# Antibody swaps against a DUF559 domain-containing protein

Target, from Pseudomonadota: MTKEPTDFARQLRQRETHAEKLLWKRLRGGRLDGLKFRRQHPVGRYFADFACESARLIVELDGGVHDQDDTHLNDHVRQQEIEALGWFVLRFRNEQVTVALDTVLDAIRVQAQMAVTVSSHPPVG

Starting antibody Fv, numbered sequentially along each chain: VH: EVQLVESGGGLVQPKGSLKLSCAASGFTFSDNEMNWVRQAPGKGLEWVARIRDKLYNYVTYYADSVKDRFTISRDDSQSMLYLQMNNLKTEDTAMYYCVRNFFDYWGQGTSVTVSS VL: DIQMTQSPASLSASVGETVTITCRASGNTFGVVAWFQQKQGKSPQLLVYNAKRRVDGVPSRFSGSGSGTQYSLKINSLQPEDFGSYYCQHTLGRPFTFGGGTKLEIK

Computed backbone of the complex, before any changes:
Amino acid sequence: MTKEPTDFARQLRQRETHAEKLLWKRLRGGRLDGLKFRRQHPVGRYFADFACESARLIVELDGGVHDQDDTHLNDHVRQQEIEALGWFVLRFRNEQVTVALDTVLDAIRVQAQMAVTVSSHPPVG
Amino acid sequence: EVQLVESGGGLVQPKGSLKLSCAASGFTFSDNEMNWVRQAPGKGLEWVARIRDKLYNYVTYYADSVKDRFTISRDDSQSMLYLQMNNLKTEDTAMYYCVRNFFDYWGQGTSVTVSS
Amino acid sequence: DIQMTQSPASLSASVGETVTITCRASGNTFGVVAWFQQKQGKSPQLLVYNAKRRVDGVPSRFSGSGSGTQYSLKINSLQPEDFGSYYCQHTLGRPFTFGGGTKLEIK
């Protein structure tokens, strides 16, 4: 039957891949409000999971809930460095994407529209 | 500058009808989803209806309290938002606000009173 | 439907004080929460979106925070123009539910 440690590790990895695929299917090809996202976008010394240049928006998916203290510290430093380069970072857990995808998309839409609509560059005509 | 100007409010009897309008300017109206939000006298805010833009085929959504009685619509060529209100009830008495997108800009409101 | 429970319903404070208004959601809103100010006789104005992002032009004495089901709006060093009503809102799906409001009055 199940080989518990090996099967658990495989299941966890499959969940992370699944969340990335679910989100990408909704972001690709301008499907979300016409926003152009890229995967694995280079930002400084990091690669962002998803990036929208026109909104200066990065979307990051965090893995499981294991060892959250170490993950929290590393994510904070990473986020500070990315924000110093002029990006806004939205971070979601994989579980949020798999359980509440439309909620994740709404948060992305709100941030992107606010960045474009109320940017530091007032619209002309 | 963004402007949203509501009109068409007034006094109407129960079971009557009223159509509200909102004139929009200062932004590309056709690229924006639009909402109506109401506020009964001395009460809080209640979302009423939303209409999406052309990219989303003008899909509409309504609060349960107004479903099947109210109709939200838009005319992108004139930059106008509308709310047709039928079978009005006294509990529909409120200030009605025209509201852009994710609520980043609000009109001044138009007052609707439903009373016998 | 996710309900937003806002507290307190009313609050008296003096100019220069710091106040905090809270909003509890009946389900996880994932940070998709906005805060509005409504001065007497005026329409609401957006202050904060996505829980902690200030709209451009909103004074830095306003700060939003929170996650999950618990959110707060903090106003440091109250000014005379800050008195009025405040509302939280989630912008997840439909309906877009508002909190019941907090009336902030001068002491």

All structures and binding changes here are a computer model's predictions, not measurements.

## Light-chain Asn50 to Leu

Q: What does leucine do at this CDR-L2 position?

A: It brings a large predicted gain, and this mutant becomes the parent. Asn50 hydrogen-bonds to the backbone of target Ala107 and packs against Val110. Leucine gives up that bond but contacts Ala107, Val110 and Gln111, so this helical patch seems to reward nonpolar packing.

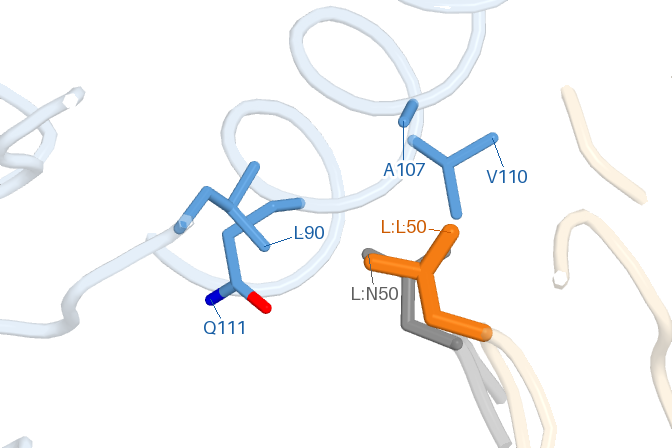
Light-chain Asn50 to Leu near target Ala107, Val110 and Gln111, with the old side chain gray, the new orange and the target's residues blue. Here and below, any dashes link polar atoms that lie close in one sampled model; only those that persist from model to model count as bonds in the text.

## Heavy-chain Phe102 to Trp

Q: How does a larger ring fare in CDR-H3?

A: It is predicted to diminish binding sharply, so the parent stays. Phe102 rests against target Arg109, Val110 and Gln113, whereas the mutant cannot be placed reliably. Tryptophan may be too bulky in this arrangement.

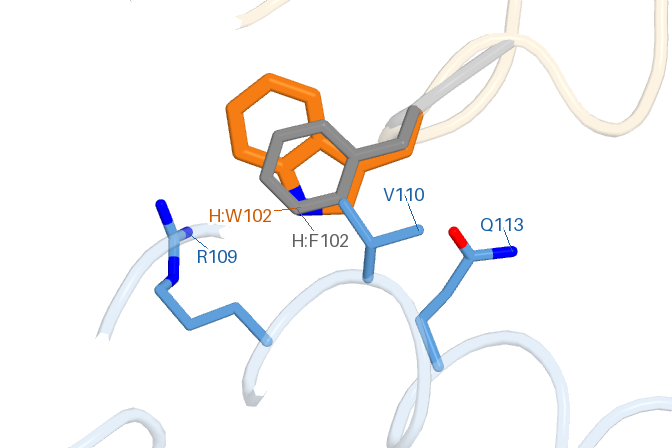
Heavy-chain Phe102 to Trp, overlaid on the parent's pose, near target Arg109, Val110 and Gln113.

## Heavy-chain Asp104 to Glu; light-chain Tyr49 to Glu, Asp56 to Gly and Gly93 to Tyr

Q: What follows from these swaps together?

A: A large predicted loss follows, and none is kept. In the parent, Asp104 hydrogen-bonds to target Gln113 and Thr117, Tyr49 covers Val110 and Met114, Asp56 touches Ser119, and Gly93's backbone bonds to Asp106. The mutant has no dependable pose. Charge against the nonpolar patch could be costly, but no swap is isolated.

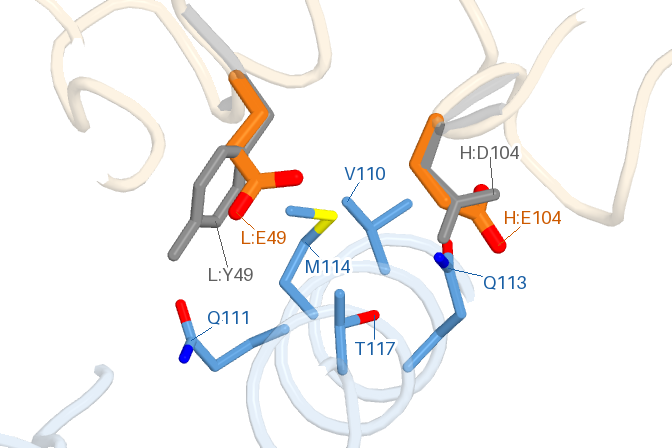
Light-chain Tyr49 to Glu and heavy-chain Asp104 to Glu, overlaid on the parent's pose, near target Val110, Gln113, Met114 and Thr117.

## Light-chain Gly93 to Ala

Q: Does one methyl group matter in CDR-L3?

A: It is expected to hurt badly, and glycine stays. Gly93's backbone hydrogen-bonds to target Asp106; with alanine, the antibody's placement becomes uncertain. This pose may require a close approach or backbone shape that favors glycine.

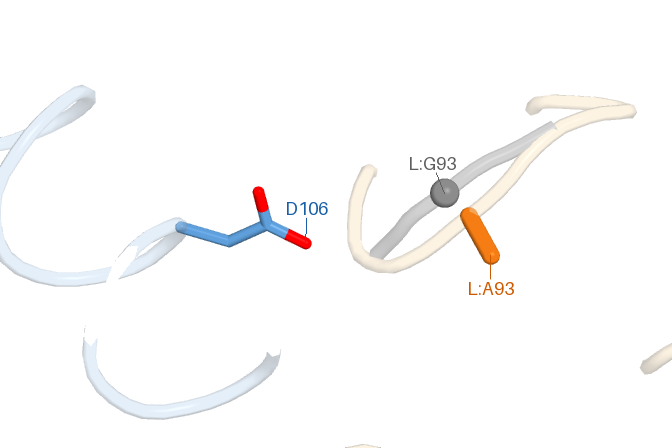
Light-chain Gly93 to Ala, overlaid on the parent's pose, near target Asp106.

## Light-chain Arg53 to Ile

Q: What happens when this CDR-L2 side chain turns nonpolar?

A: The predicted loss is large, leaving the parent unchanged. Arg53 hydrogen-bonds to the backbone of target Val89 and to Gln111, which it also lies against. Isoleucine's side chain can form neither bond, which may explain why no trustworthy pose emerges.

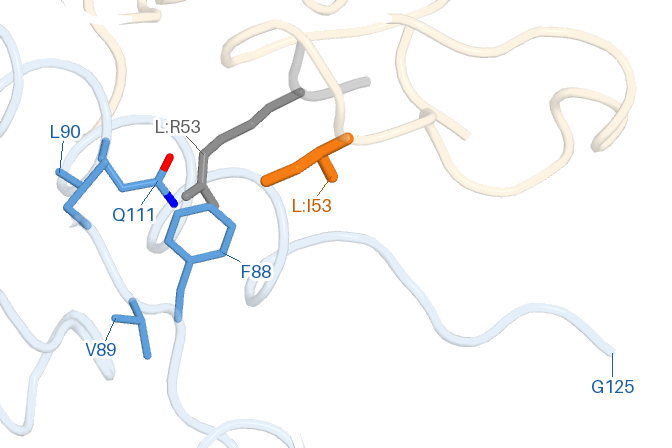
Light-chain Arg53 to Ile near target Phe88, Val89 and Gln111.

## Heavy-chain Glu33 to Arg

Q: What does reversing this CDR-H1 charge do?

A: It is predicted to diminish binding greatly and is dropped. Glu33 sits near the like-charged target Asp33 but forms a salt bridge with target Arg109. The mutant's position is unresolved; plausibly, repelling Arg109 outweighs any attraction to Asp33.

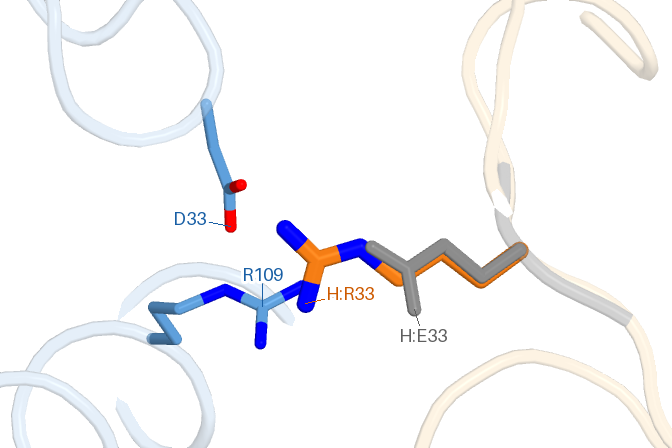
Heavy-chain Glu33 to Arg, overlaid on the parent's pose, near target Asp33 and Arg109.

## Heavy-chain Phe102 to Trp; light-chain Leu50 to Asn and Thr91 to Leu

Q: How do two revisited swaps, one a reversal, combine with a CDR-L3 change?

A: They give a predicted gain and form the new parent. The pose shifts, and position 102 trades target Arg109 for Met114 while retaining Val110 and Gln113. Leu91 also packs against Met114, where threonine only grazed Asp106 and Val110. Asn50 replaces leucine's broader packing with contact and a backbone hydrogen bond at Gln111.

Heavy-chain Glu33 loses its salt bridge, but its repulsion from target Asp33 goes too. Tryptophan's effect evidently depends on its company, though no single swap can take the credit.

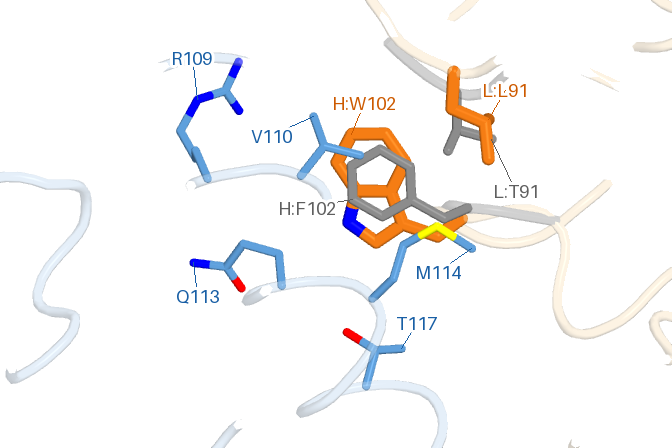
Heavy-chain Phe102 to Trp and light-chain Thr91 to Leu, with the old binder overlaid on the new pose, near target Val110, Gln113 and Met114.

## Heavy-chain Leu55 to Lys and Tyr56 to His; light-chain Lys52 to Arg and Phe96 to Tyr

Q: What is the joint effect of these loop swaps?

A: They are predicted to boost binding, and all carry forward. Lys55 forms a salt bridge with target Asp33, where leucine had no lasting contact, and His56 preserves tyrosine's hydrogen bond to Asp33. Arg52 keeps lysine's contacts with target Glu83 and Phe88 and adds a bond to Val89's backbone. Position 96 makes no consistent contact either way. The new polar partnerships probably contribute, though neither is tested alone.

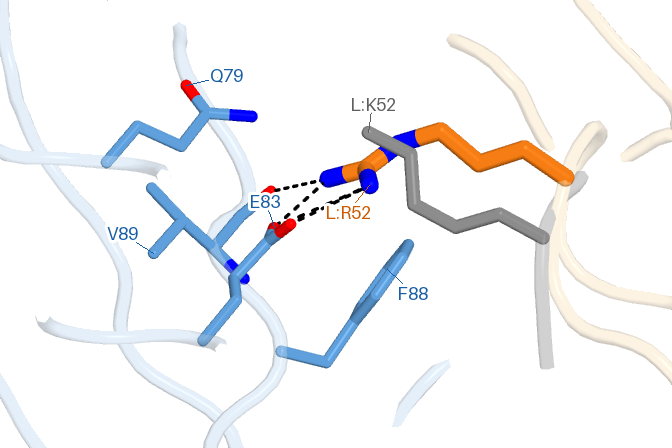
Light-chain Lys52 to Arg near target Glu83, Phe88 and Val89.

## Light-chain Tyr49 to Arg

Q: How does a positive charge fare at this framework position?

A: It is expected to hurt severely, so tyrosine stays. Tyr49 lies against target Met114 and Val118, while the mutant has no reliable placement. These nonpolar residues probably suit a ring better than a charge.

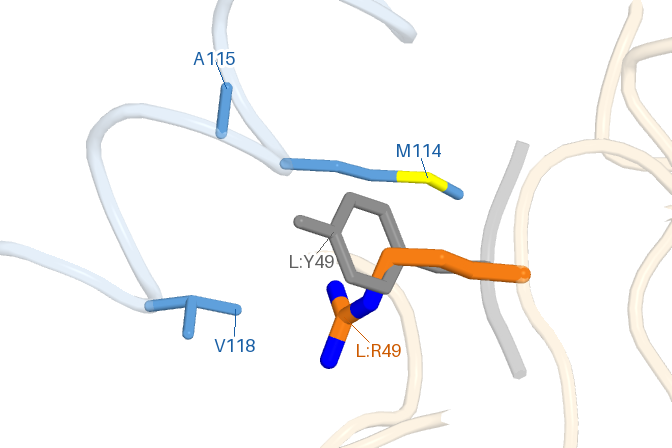
Light-chain Tyr49 to Arg near target Met114, Ala115 and Val118.

## Heavy-chain His56 to Asn and Asp104 to Leu; light-chain Phe30 to Asn and Val32 to Thr

Q: What comes of a more polar CDR-L1 alongside these heavy-chain swaps?

A: The result is a large predicted loss, and the parent stands. The pose moves. Phe30 spans target Phe92, Gln96, Thr103 and Ala107; asparagine retains Phe92 and hydrogen-bonds to Gln96 and Arg91's backbone, but leaves Thr103 and Ala107. Thr32 only brushes the target, whereas valine packs against Ala107, Val110 and Gln111.

Asn56 loses the bond to target Asp33, while Leu104 gains packing on Val118. The new contacts apparently cannot replace the old.

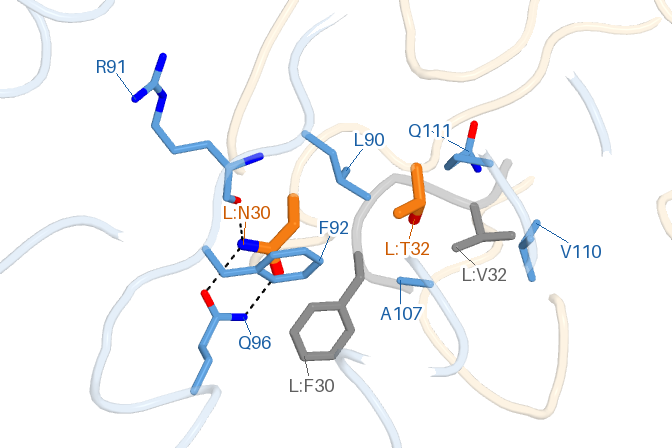
Light-chain Phe30 to Asn and Val32 to Thr near target Phe92, Gln96, Ala107 and Gln111.

## Heavy-chain Lys55 to Arg

Q: Does the choice of basic residue matter here in CDR-H2?

A: Predicted binding is essentially unchanged, and lysine stays. Both residues form a salt bridge with target Asp33. Arginine also hydrogen-bonds to its backbone, with no evident benefit.

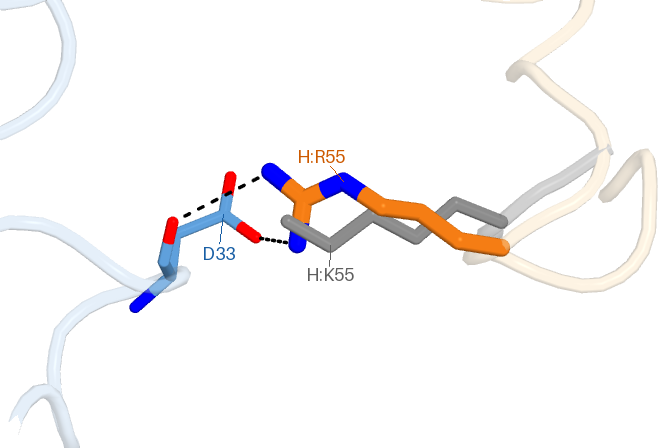
Heavy-chain Lys55 to Arg near target Asp33.

## Heavy-chain Asp53 to Ser and Trp102 to Tyr; light-chain Arg52 to Lys

Q: How do these smaller side chains fare?

A: They are expected to hurt and are not kept. Tyr102 retains tryptophan's packing but hydrogen-bonds to target Arg109 instead of Gln113. Lys52 keeps the Glu83 salt bridge but loses Phe88 and Val89. Position 53 has no stable contact before or after, yet nearby heavy-chain Lys55 and His56 release target Asp33. Any of these changes could contribute.

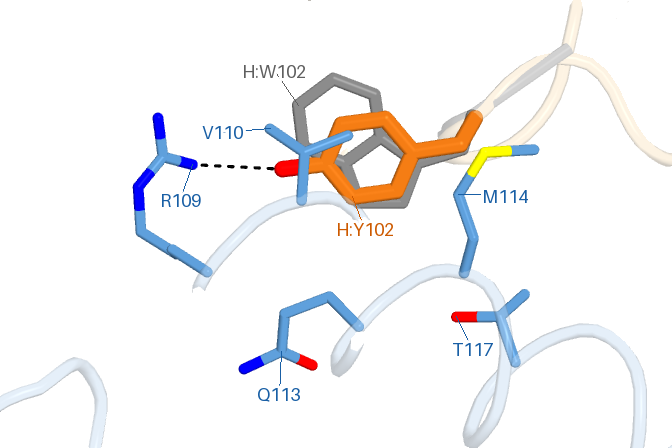
Heavy-chain Trp102 to Tyr near target Arg109, Val110, Gln113 and Met114.

## Heavy-chain His56 to Asn, Trp102 to Leu and Tyr105 to Leu; light-chain Leu92 to Tyr

Q: What does redistributing the rings do?

A: It is predicted to diminish binding substantially, so the parent remains. In a shifted pose, Asn56 scarcely reaches target Asp33, Leu102 keeps its packing but loses the Gln113 hydrogen bond, and Leu105 leaves His121. Tyr92 gains target Phe92 and a bond to Gln96 but loses Asp106. Light-chain Phe30 leaves target Thr103 and Ala107, perhaps displaced by that tyrosine.

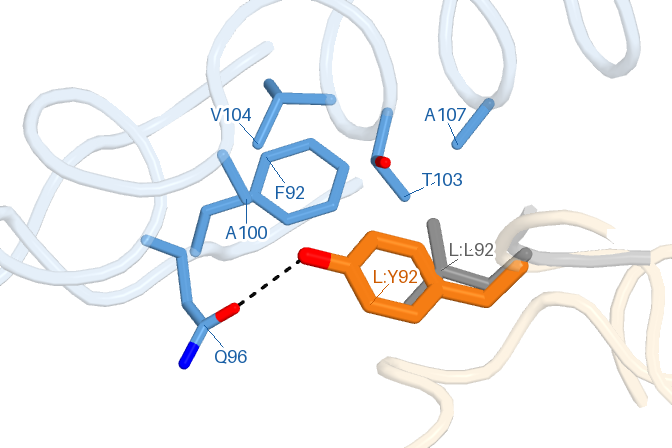
Light-chain Leu92 to Tyr, with the old binder overlaid on the new pose, near target Phe92, Gln96, Thr103 and Ala107.

## Light-chain Gly31 to Trp, Asn50 to Gly, Arg52 to Lys and Arg53 to His

Q: What if bulk moves from CDR-L2 to CDR-L1?

A: A large predicted loss results, and the swaps are discarded. Trp31 reaches target Leu90 and Arg91, where glycine only skimmed Gln111. However, Gly50 loses asparagine's hold on Phe88 and Gln111, Lys52 lacks the bond to Val89's backbone, and His53 leaves Phe88. The heavy-chain salt bridges to target Asp33 also disappear. The added packing seems insufficient to compensate.

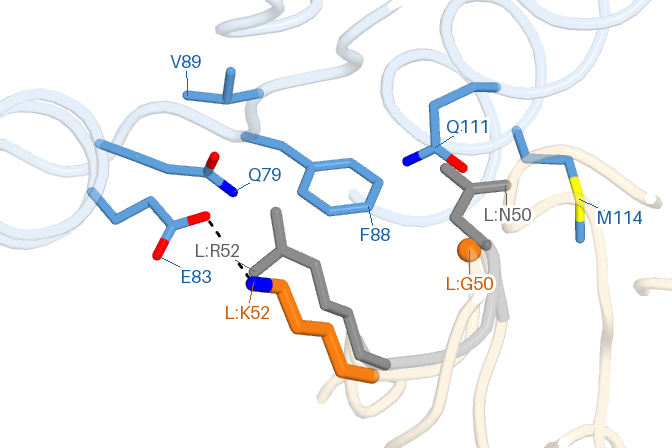
Light-chain Arg52 to Lys and Asn50 to Gly near target Glu83, Phe88, Val89 and Gln111.

## Heavy-chain Lys55 to His and Tyr105 to Lys; light-chain Phe30 to Leu and Gly93 to Ser

Q: How does the interface respond to this combination?

A: Predicted binding holds about level, and the parent is retained. Leu30 preserves phenylalanine's contacts except target Gln96. His55 loses the Asp33 salt bridge and Lys105 leaves His121; the contacts do not explain why this costs so little. Gly93 now hardly meets target Asp106, which may be why serine, itself out of contact, is tolerated.

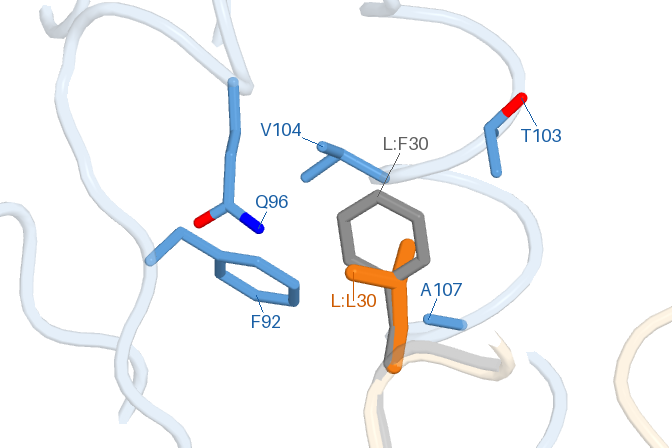
Light-chain Phe30 to Leu near target Phe92, Gln96, Thr103 and Ala107.

## What this target wants

The best design, a large predicted gain over the start, carries heavy-chain Lys55, His56 and Trp102 with light-chain Arg52, Leu91 and Tyr96.

Its sequence: VH: EVQLVESGGGLVQPKGSLKLSCAASGFTFSDNEMNWVRQAPGKGLEWVARIRDKKHNYVTYYADSVKDRFTISRDDSQSMLYLQMNNLKTEDTAMYYCVRNWFDYWGQGTSVTVSS VL: DIQMTQSPASLSASVGETVTITCRASGNTFGVVAWFQQKQGKSPQLLVYNARRRVDGVPSRFSGSGSGTQYSLKINSLQPEDFGSYYCQHLLGRPYTFGGGTKLEIK

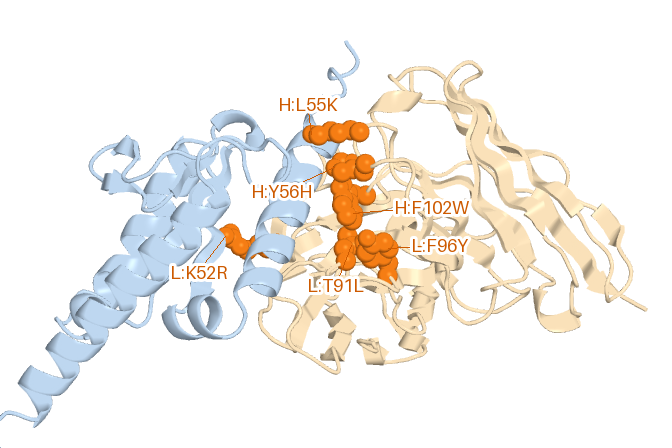
The final complex, with the target pale blue, the binder pale orange and side chains that differ from the start as orange spheres.

The predictions favor nonpolar cover along the target surface from Thr103 to Val118. Heavy-chain Trp102 and light-chain Tyr49 and Leu91 surround Met114. Light-chain Val32, Leu92 and a sizable hydrophobic residue at 30, phenylalanine or apparently leucine, gather around target Ala107.

Beside this core, they favor polar partners. Light-chain Arg52 pairs with target Glu83 and Val89's backbone, while light-chain Asn50 and Arg53 lie against target Phe88. Heavy-chain Arg52, Lys55 and His56 engage target Asp33, although position 55 looks adaptable.

They disfavor charge at light-chain 49 and, judging from combined swaps, a polar light-chain 30 and 32 or a trimmed CDR-L2. In the earlier pose, they also disfavor light-chain Ile53 or Ala93 and heavy-chain Arg33. Such preferences can depend on context: heavy-chain Trp102 is a large predicted loss alone, yet belongs to the best design.